A nanobody against a Brassiceae RING-type domain-containing protein

The starting design is a nanobody (VHH) with this sequence: EVQLVESGGGLVQAGGSLRLSCVASGIIIDEILMAWYRQPPGNERDWVATILDDETVYADSVKGRFTVSRDNAKNTLYLQMNSLEPEDTATYYCWDNNEQIWGQGTLVTVSS

Its target is a RING-type domain-containing protein from Brassiceae, or possibly one domain of it: MAAKEIDVGSSSFSGGDPCPICLGPILQESYLDTCFHKFCFGCIKQWIKVVSSKVSKPLSSVKCPLCKTDNISIIYNFDGHSFDRHYVDPNVTNGFVLTKEQRYRLQCYYTESGLLADVFDVPRFWKLKKFLQPNRWLESWLRRELQALMQEEDVDIILHHLVGVMDSFCKRTEQRRKQETRSGEVFQEQFKSVVAEAARPFLMARTDRFVDELELFLASGLNMEAYDAVYKKRLDKNNSRENGVANEAREGEESTRTRATPNLFLFEEDSD

None of these binders has been made or tested, and all structures and binding effects are computed. Numbering is sequential along each chain rather than by an antibody scheme, and every residue named with a number above 112 is the target's.

The nanobody sits on a largely helical surface. Its CDR2 loop lies along target A229, V230, K233, R234 and K237, a stretch that mixes small nonpolar side chains with positive charges. CDR3 hydrogen-bonds to the target backbone at A219 and S220 and reaches R124 and K130. In CDR1, L33 touches target F120, while framework residues Y37 and W47 meet target N223 and the helix that follows it.

Binder T50 in CDR2 rests against target V230, and E99 in CDR3 hydrogen-bonds through its backbone to target K130. Does T50→S + E99→D make the nanobody bind better?

Result: No, it is predicted to bind worse, so the starting design remains the running best. The candidate cannot be placed reliably on the target. Both side chains get smaller and may lose useful reach, but their effects cannot be separated.

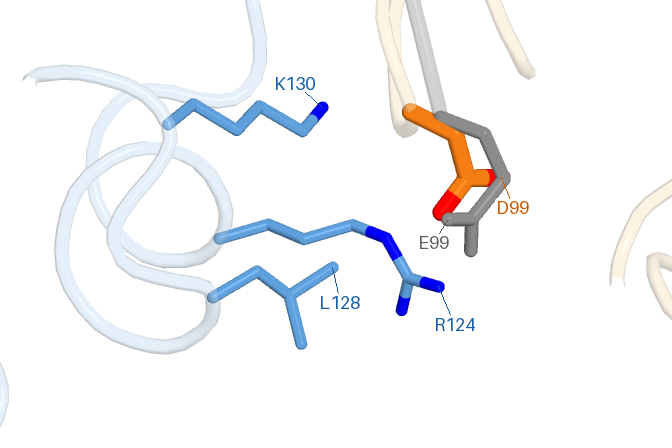
E99→D is shown near target R124, L128 and K130, with the old side chain gray, the new one orange and target residues blue, as in all close-ups. Only one of the repeated predictions is pictured each time, with dashes for its possible hydrogen bonds; the text follows the consensus of the predictions, so the two can differ.

Binder D53 in CDR2 forms a salt bridge with target R234, and E99 has its backbone bond to K130. Does D53→G + E99→D weaken or strengthen the grip?

Result: It weakens the predicted grip, and the pair is dropped. The binding position is uncertain. Glycine gives up a charge and may loosen the loop, though the aspartate at 99 could also be responsible.

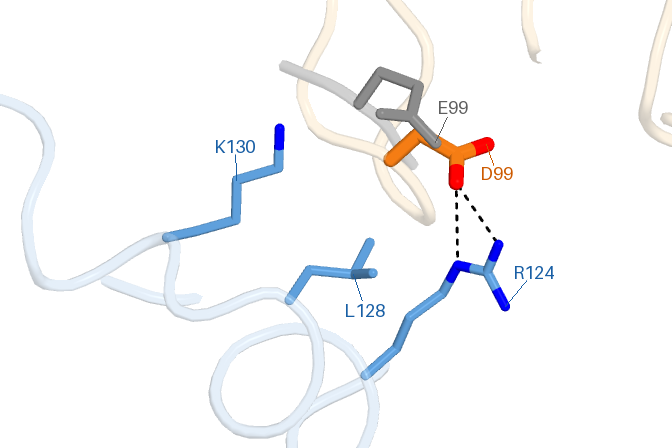
E99→D is shown with target R124, L128 and K130.

Binder E55 in CDR2 lies against target K233 and K237, forming a salt bridge with the latter. What does E55→Q do to binding?

Result: It weakens predicted binding and is not kept. No dependable picture of the contacts emerges. Glutamine is about the size of glutamate but neutral, which suggests that the negative charge matters beside these lysines.

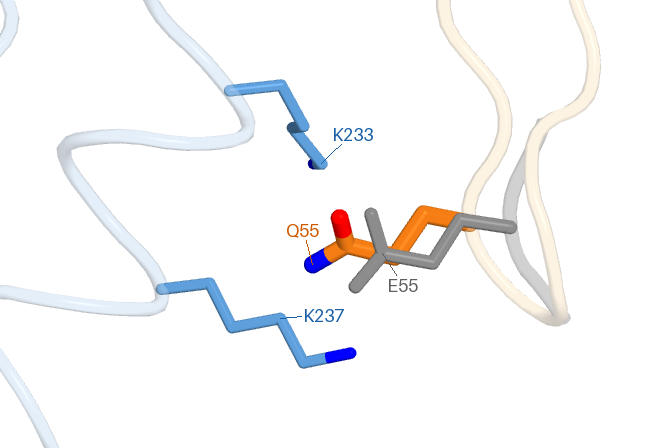
E55→Q is shown with target K233 and K237.

Binder T50 touches target V230, and N97 in CDR3 hydrogen-bonds to the backbone of target A219 and S220. What would you anticipate from T50→Q + N97→D?

Result: A large decline in predicted binding, with no settled placement, and neither replacement stays. Aspartate lacks the amide that lets asparagine donate hydrogen bonds to backbone carbonyls, and glutamine may crowd V230. Either could contribute.

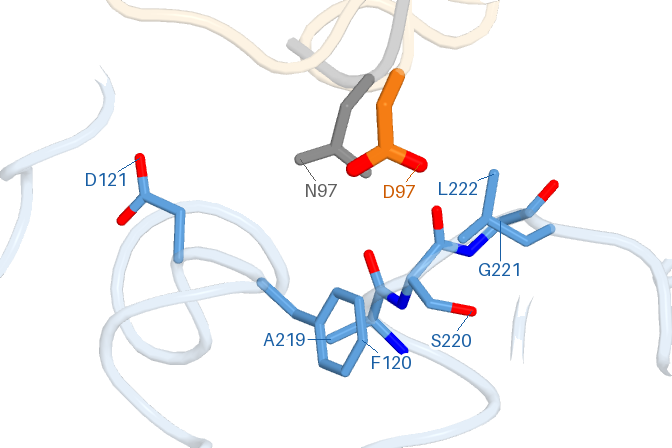
N97→D, with the variant laid onto the earlier design's pose, is shown among target F120, D121, A219, S220, G221 and L222.

Binder V57 in CDR2 contacts target A229 and K233, while N98 in CDR3 touches and hydrogen-bonds to target R124. Does V57→L + N98→W improve binding?

Result: Yes, predicted binding goes up, and this candidate becomes the running best. L57 reaches V230 as well as A229 and K233. W98 lies against target D121 and R124, with a backbone hydrogen bond to the arginine. Binder T50 loses its contact with V230, and T56 its backbone bond to K233. The added nonpolar contact probably outweighs those losses, though neither replacement can be credited alone.

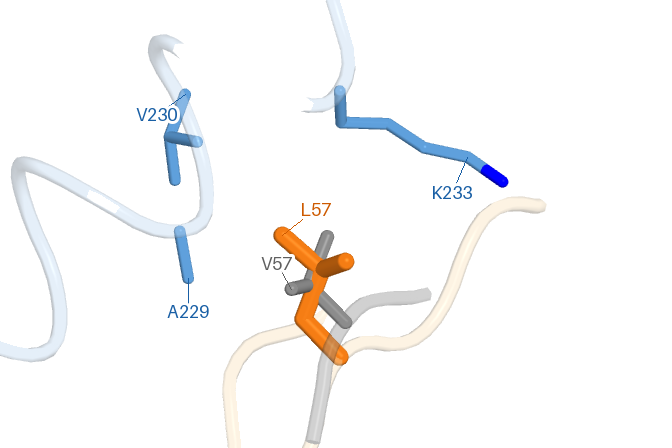
V57→L is shown with target A229, V230 and K233.

Binder D53 pairs with target R234, and N97 bonds to the backbone of A219 and S220. Does D53→Y + N97→F tighten or loosen the hold?

Result: It loosens the modelled hold greatly, and the running best stands. Y53 only grazes R234. F97 contacts target F120, D121 and S220 without the old hydrogen bonds, while binder L33 loses F120 and W95 loses S220. Aromatic bulk seems a poor exchange for at least one of these polar interactions.

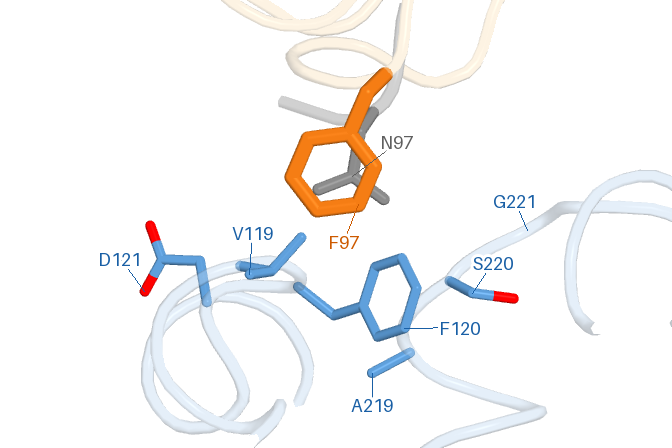
N97→F is shown with target V119, F120, D121, A219, S220 and G221.

In the running best, binder E99 has a salt bridge to target R124 besides its backbone bond to K130. What does E99→Y do to binding?

Result: Nothing notable; predicted binding holds steady, and E99 stays. Tyrosine keeps the backbone bond and leans on target L128, but the salt bridge disappears, as does binder W98's backbone bond to R124. The gain and losses may cancel.

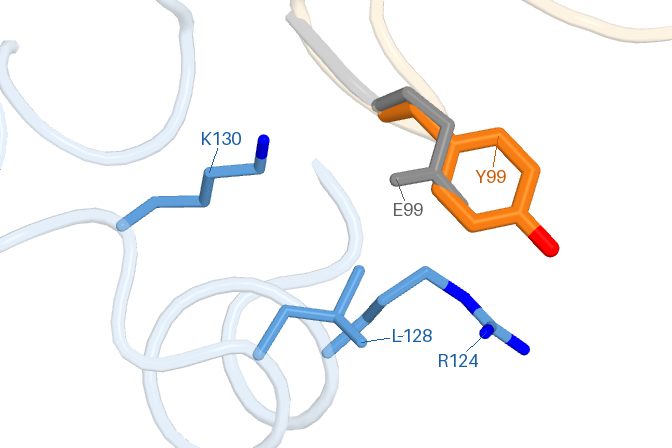
E99→Y is shown with target R124, L128 and K130.

Binder E55 touches target K233 and pairs with K237, while L57 nestles against A229, V230 and K233. What would you expect from E55→K + L57→E?

Result: A steep decline in computed binding, so both are discarded. The candidate has no reliable position on the target. Plausibly, K55 is repelled by the target's lysines and E57 puts a charge on a nonpolar patch.

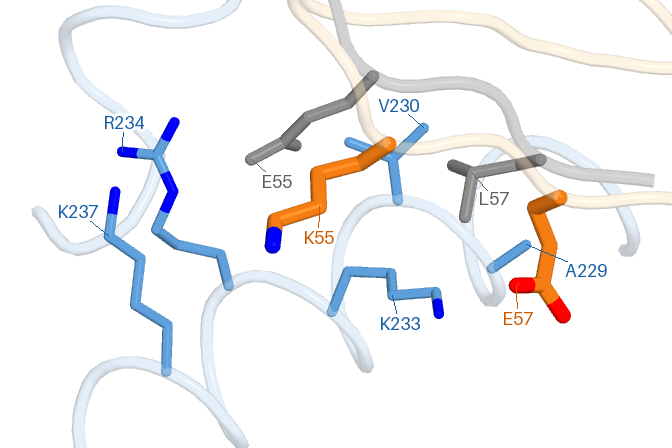
E55→K + L57→E is shown with target A229, V230, K233, R234 and K237.

With binder L57 resting on target A229, V230 and K233, does L57→R make the nanobody bind better?

Result: No, it is predicted to bind far worse, and leucine stays. The new contacts are uncertain, but this lone replacement shows that the position is sensitive. A long, positive side chain probably suits neither the nonpolar patch nor the neighboring K233.

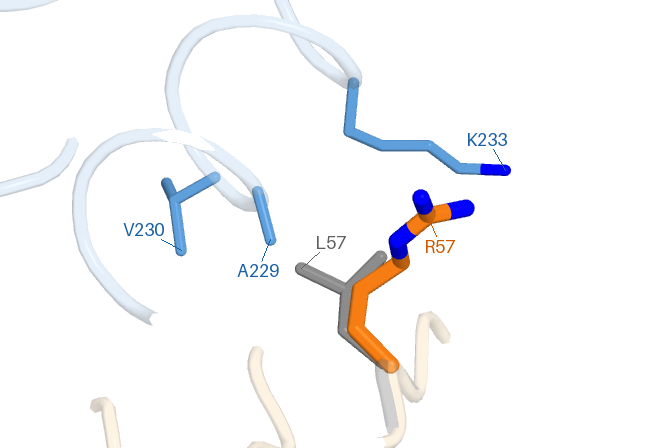
L57→R, with the variant laid onto the earlier design's pose, is shown beside target A229, V230 and K233.

Binder A59 in CDR2 just brushes target E225. Does A59→K weaken or strengthen the grip?

Result: Neither, the predicted grip is essentially unchanged, and alanine is retained. K59 forms a salt bridge with E225, but binder D46 now sits near that same negative charge, and Y37 loses a contact with target W137. These costs may offset the new bridge.

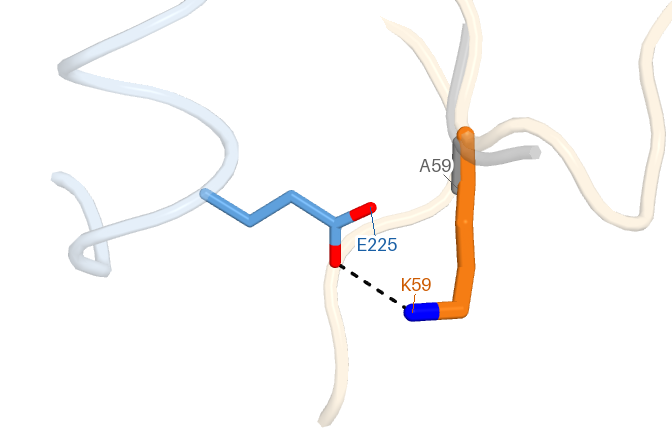
A59→K is shown beside target E225, with the old binder laid onto the new pose.

Binder W95 in CDR3 covers target S220, G221 and L222, while W98 contacts D121 and R124. What does W95→H + W98→E do to binding?

Result: It sharply weakens predicted binding, and the pair is set aside. No trustworthy arrangement is found, so contacts cannot explain the drop. Repulsion between E98 and target D121 is one possibility, and a poorly fitting histidine another.

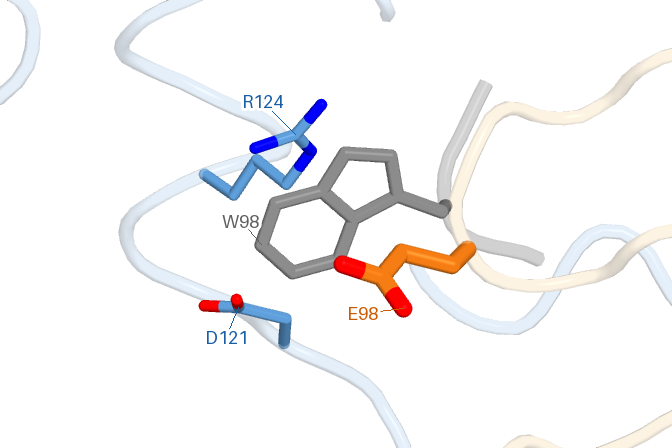
W98→E is shown with target D121 and R124.

Binder A59 hardly reaches target E225, and E99 engages R124 and K130. If you tried A59→Y + E99→D, what would you anticipate?

Result: A large predicted decline, with no clear binding position, so the running best is unchanged. Tyrosine may fit poorly at 59. E99→D has again appeared in a losing pair, which casts suspicion on it without isolating its effect.

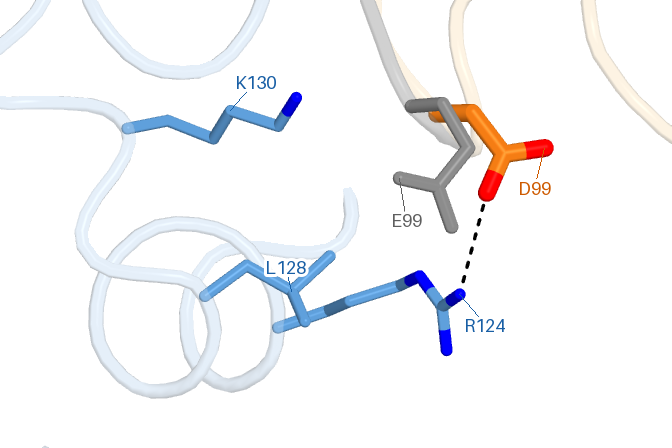
E99→D is shown beside target R124, L128 and K130.

Binder L57 meets target A229, V230 and K233, and E99 bonds to R124 and K130. Does L57→Y + E99→Y give better binding?

Result: No, computed binding is much worse, and neither is carried forward. Y57 touches the same residues as leucine, and Y99 keeps only the backbone bond to K130. Binder E55 gains a salt bridge to target R234, while W98 loses its backbone bond to R124. These contacts do not explain so large a drop. Since E99→Y alone is neutral, an oversized ring at 57 is the likelier cause.

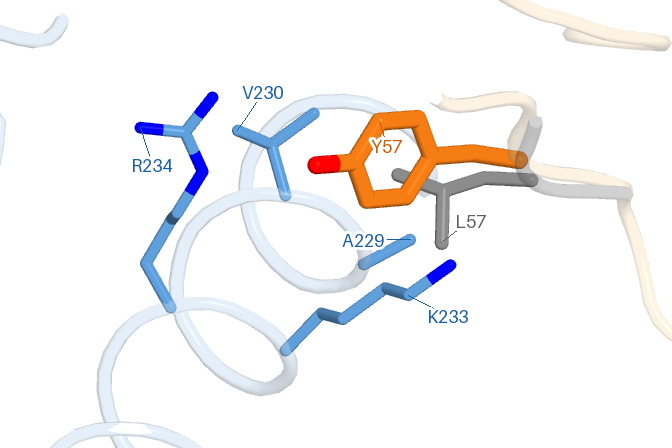
L57→Y is shown with target A229, V230, K233 and R234.

Binder E99 holds target R124 by its side chain and K130 by its backbone. Does E99→I strengthen or weaken the grip?

Result: Neither, the modelled grip is about the same, and glutamate remains. Isoleucine preserves the backbone bond and gives up the salt bridge, suggesting that this bridge adds little.

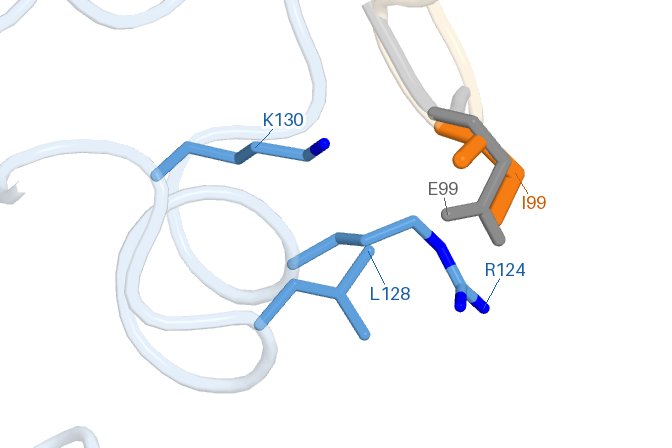
E99→I is shown with target R124, L128 and K130.

Binder L52 in CDR2 sits against target V119 and R234. What does L52→W do to binding?

Result: It strengthens predicted binding, and W52 joins L57 and W98 in the running best. Tryptophan touches V119 but not R234, which also loses its salt bridge to binder D53. Meanwhile E55 gains a salt bridge to target K233, and N97 comes against F120. The broad ring may cover V119 better and settle the loops into a more favorable position.

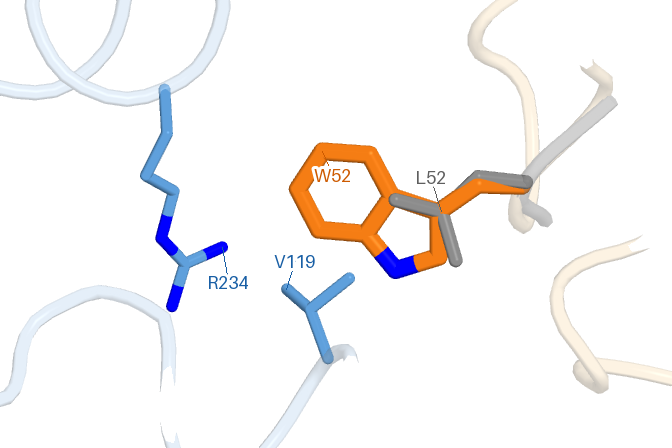
L52→W is shown with target V119 and R234.

Binder L33 contacts target F120, and W52 contacts the adjacent V119. What outcome would you expect from L33→R + W52→M?

Result: A large fall in predicted binding, and both are rejected. The candidate's placement is unresolved. Arginine would bring a charge to a hydrophobic patch, and methionine offers less surface than tryptophan, so either may be at fault.

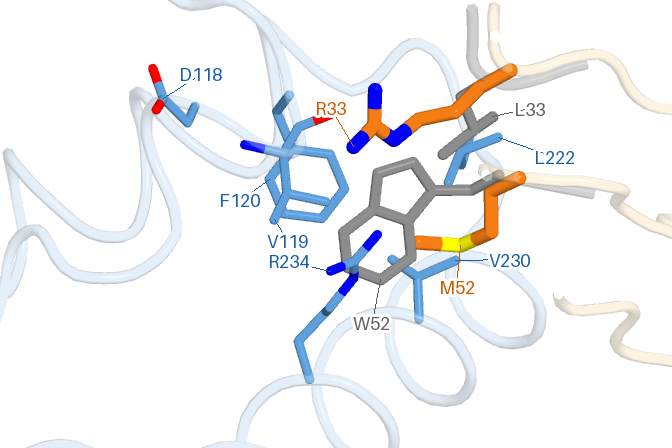
L33→R + W52→M is shown with target D118, V119, F120, L222, V230 and R234.

Binder W95 lies over target S220, G221 and L222, and W98 touches R124 and bonds to it through the backbone. Does W95→S + W98→A make the nanobody bind better?

Result: Yes, predicted binding goes up, making this the running best. S95 has no steady target contact, while A98 still touches R124. Binder L33 gains contact with target L222, and Q100 adds a hydrogen bond to the backbone of L218. N97 trades its packing against F120 and its bonds to A219 and S220 for a bond to the F120 backbone. Less bulk may let CDR3 reseat, though the share of each replacement is unknown.

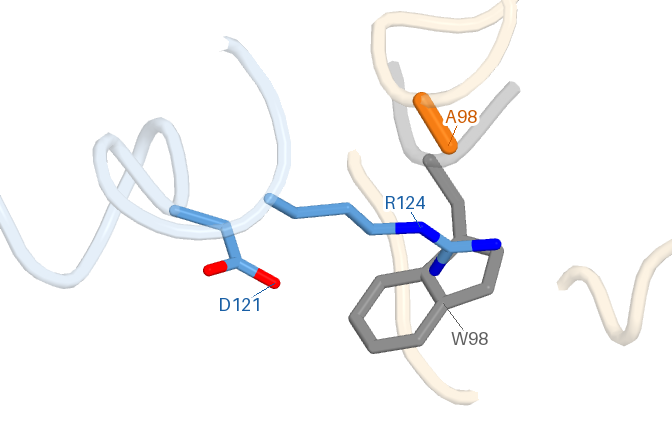
W98→A is shown with target D121 and R124.

The best design overall carries L52→W + V57→L + W95→S + N98→A relative to the start. It is predicted to bind far better, and its interface is modelled with confidence.

Its sequence is: EVQLVESGGGLVQAGGSLRLSCVASGIIIDEILMAWYRQPPGNERDWVATIWDDETLYADSVKGRFTVSRDNAKNTLYLQMNSLEPEDTATYYCSDNAEQIWGQGTLVTVSS

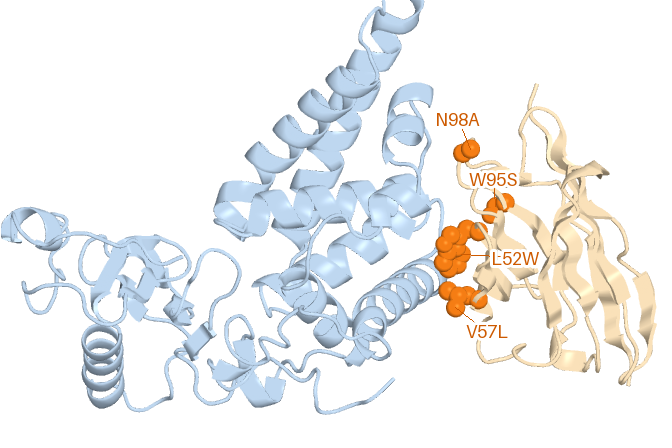
The whole final complex is shown with the target pale blue, the binder pale orange and the side chains that differ from the start as orange spheres.

For this target, the predictions favor well-fitted nonpolar side chains beside a negative charge. Binder L33 covers target F120 and L222, W52 spans V119, V230 and K233, and a medium-sized leucine at 57 fits against A229, V230 and K233. Glutamate at 55 pairs with target K233 and K237. Framework Y37 and W47, never varied, support the interface from target N223 to A229.

In CDR3, the predictions favor small side chains at 95 and 98 together, with the amides N97 and Q100 hydrogen-bonding to the target backbone. Position 99 tolerates glutamate, tyrosine or isoleucine, and lysine at 59 brings no net gain. The predictions argue against removing the negative charge at 55 or placing arginine at 57. With less certainty, because the evidence comes from paired replacements, they also discourage glutamate or tyrosine at 57, arginine at 33, aspartate or phenylalanine at 97, glutamate at 98 and aspartate at 99.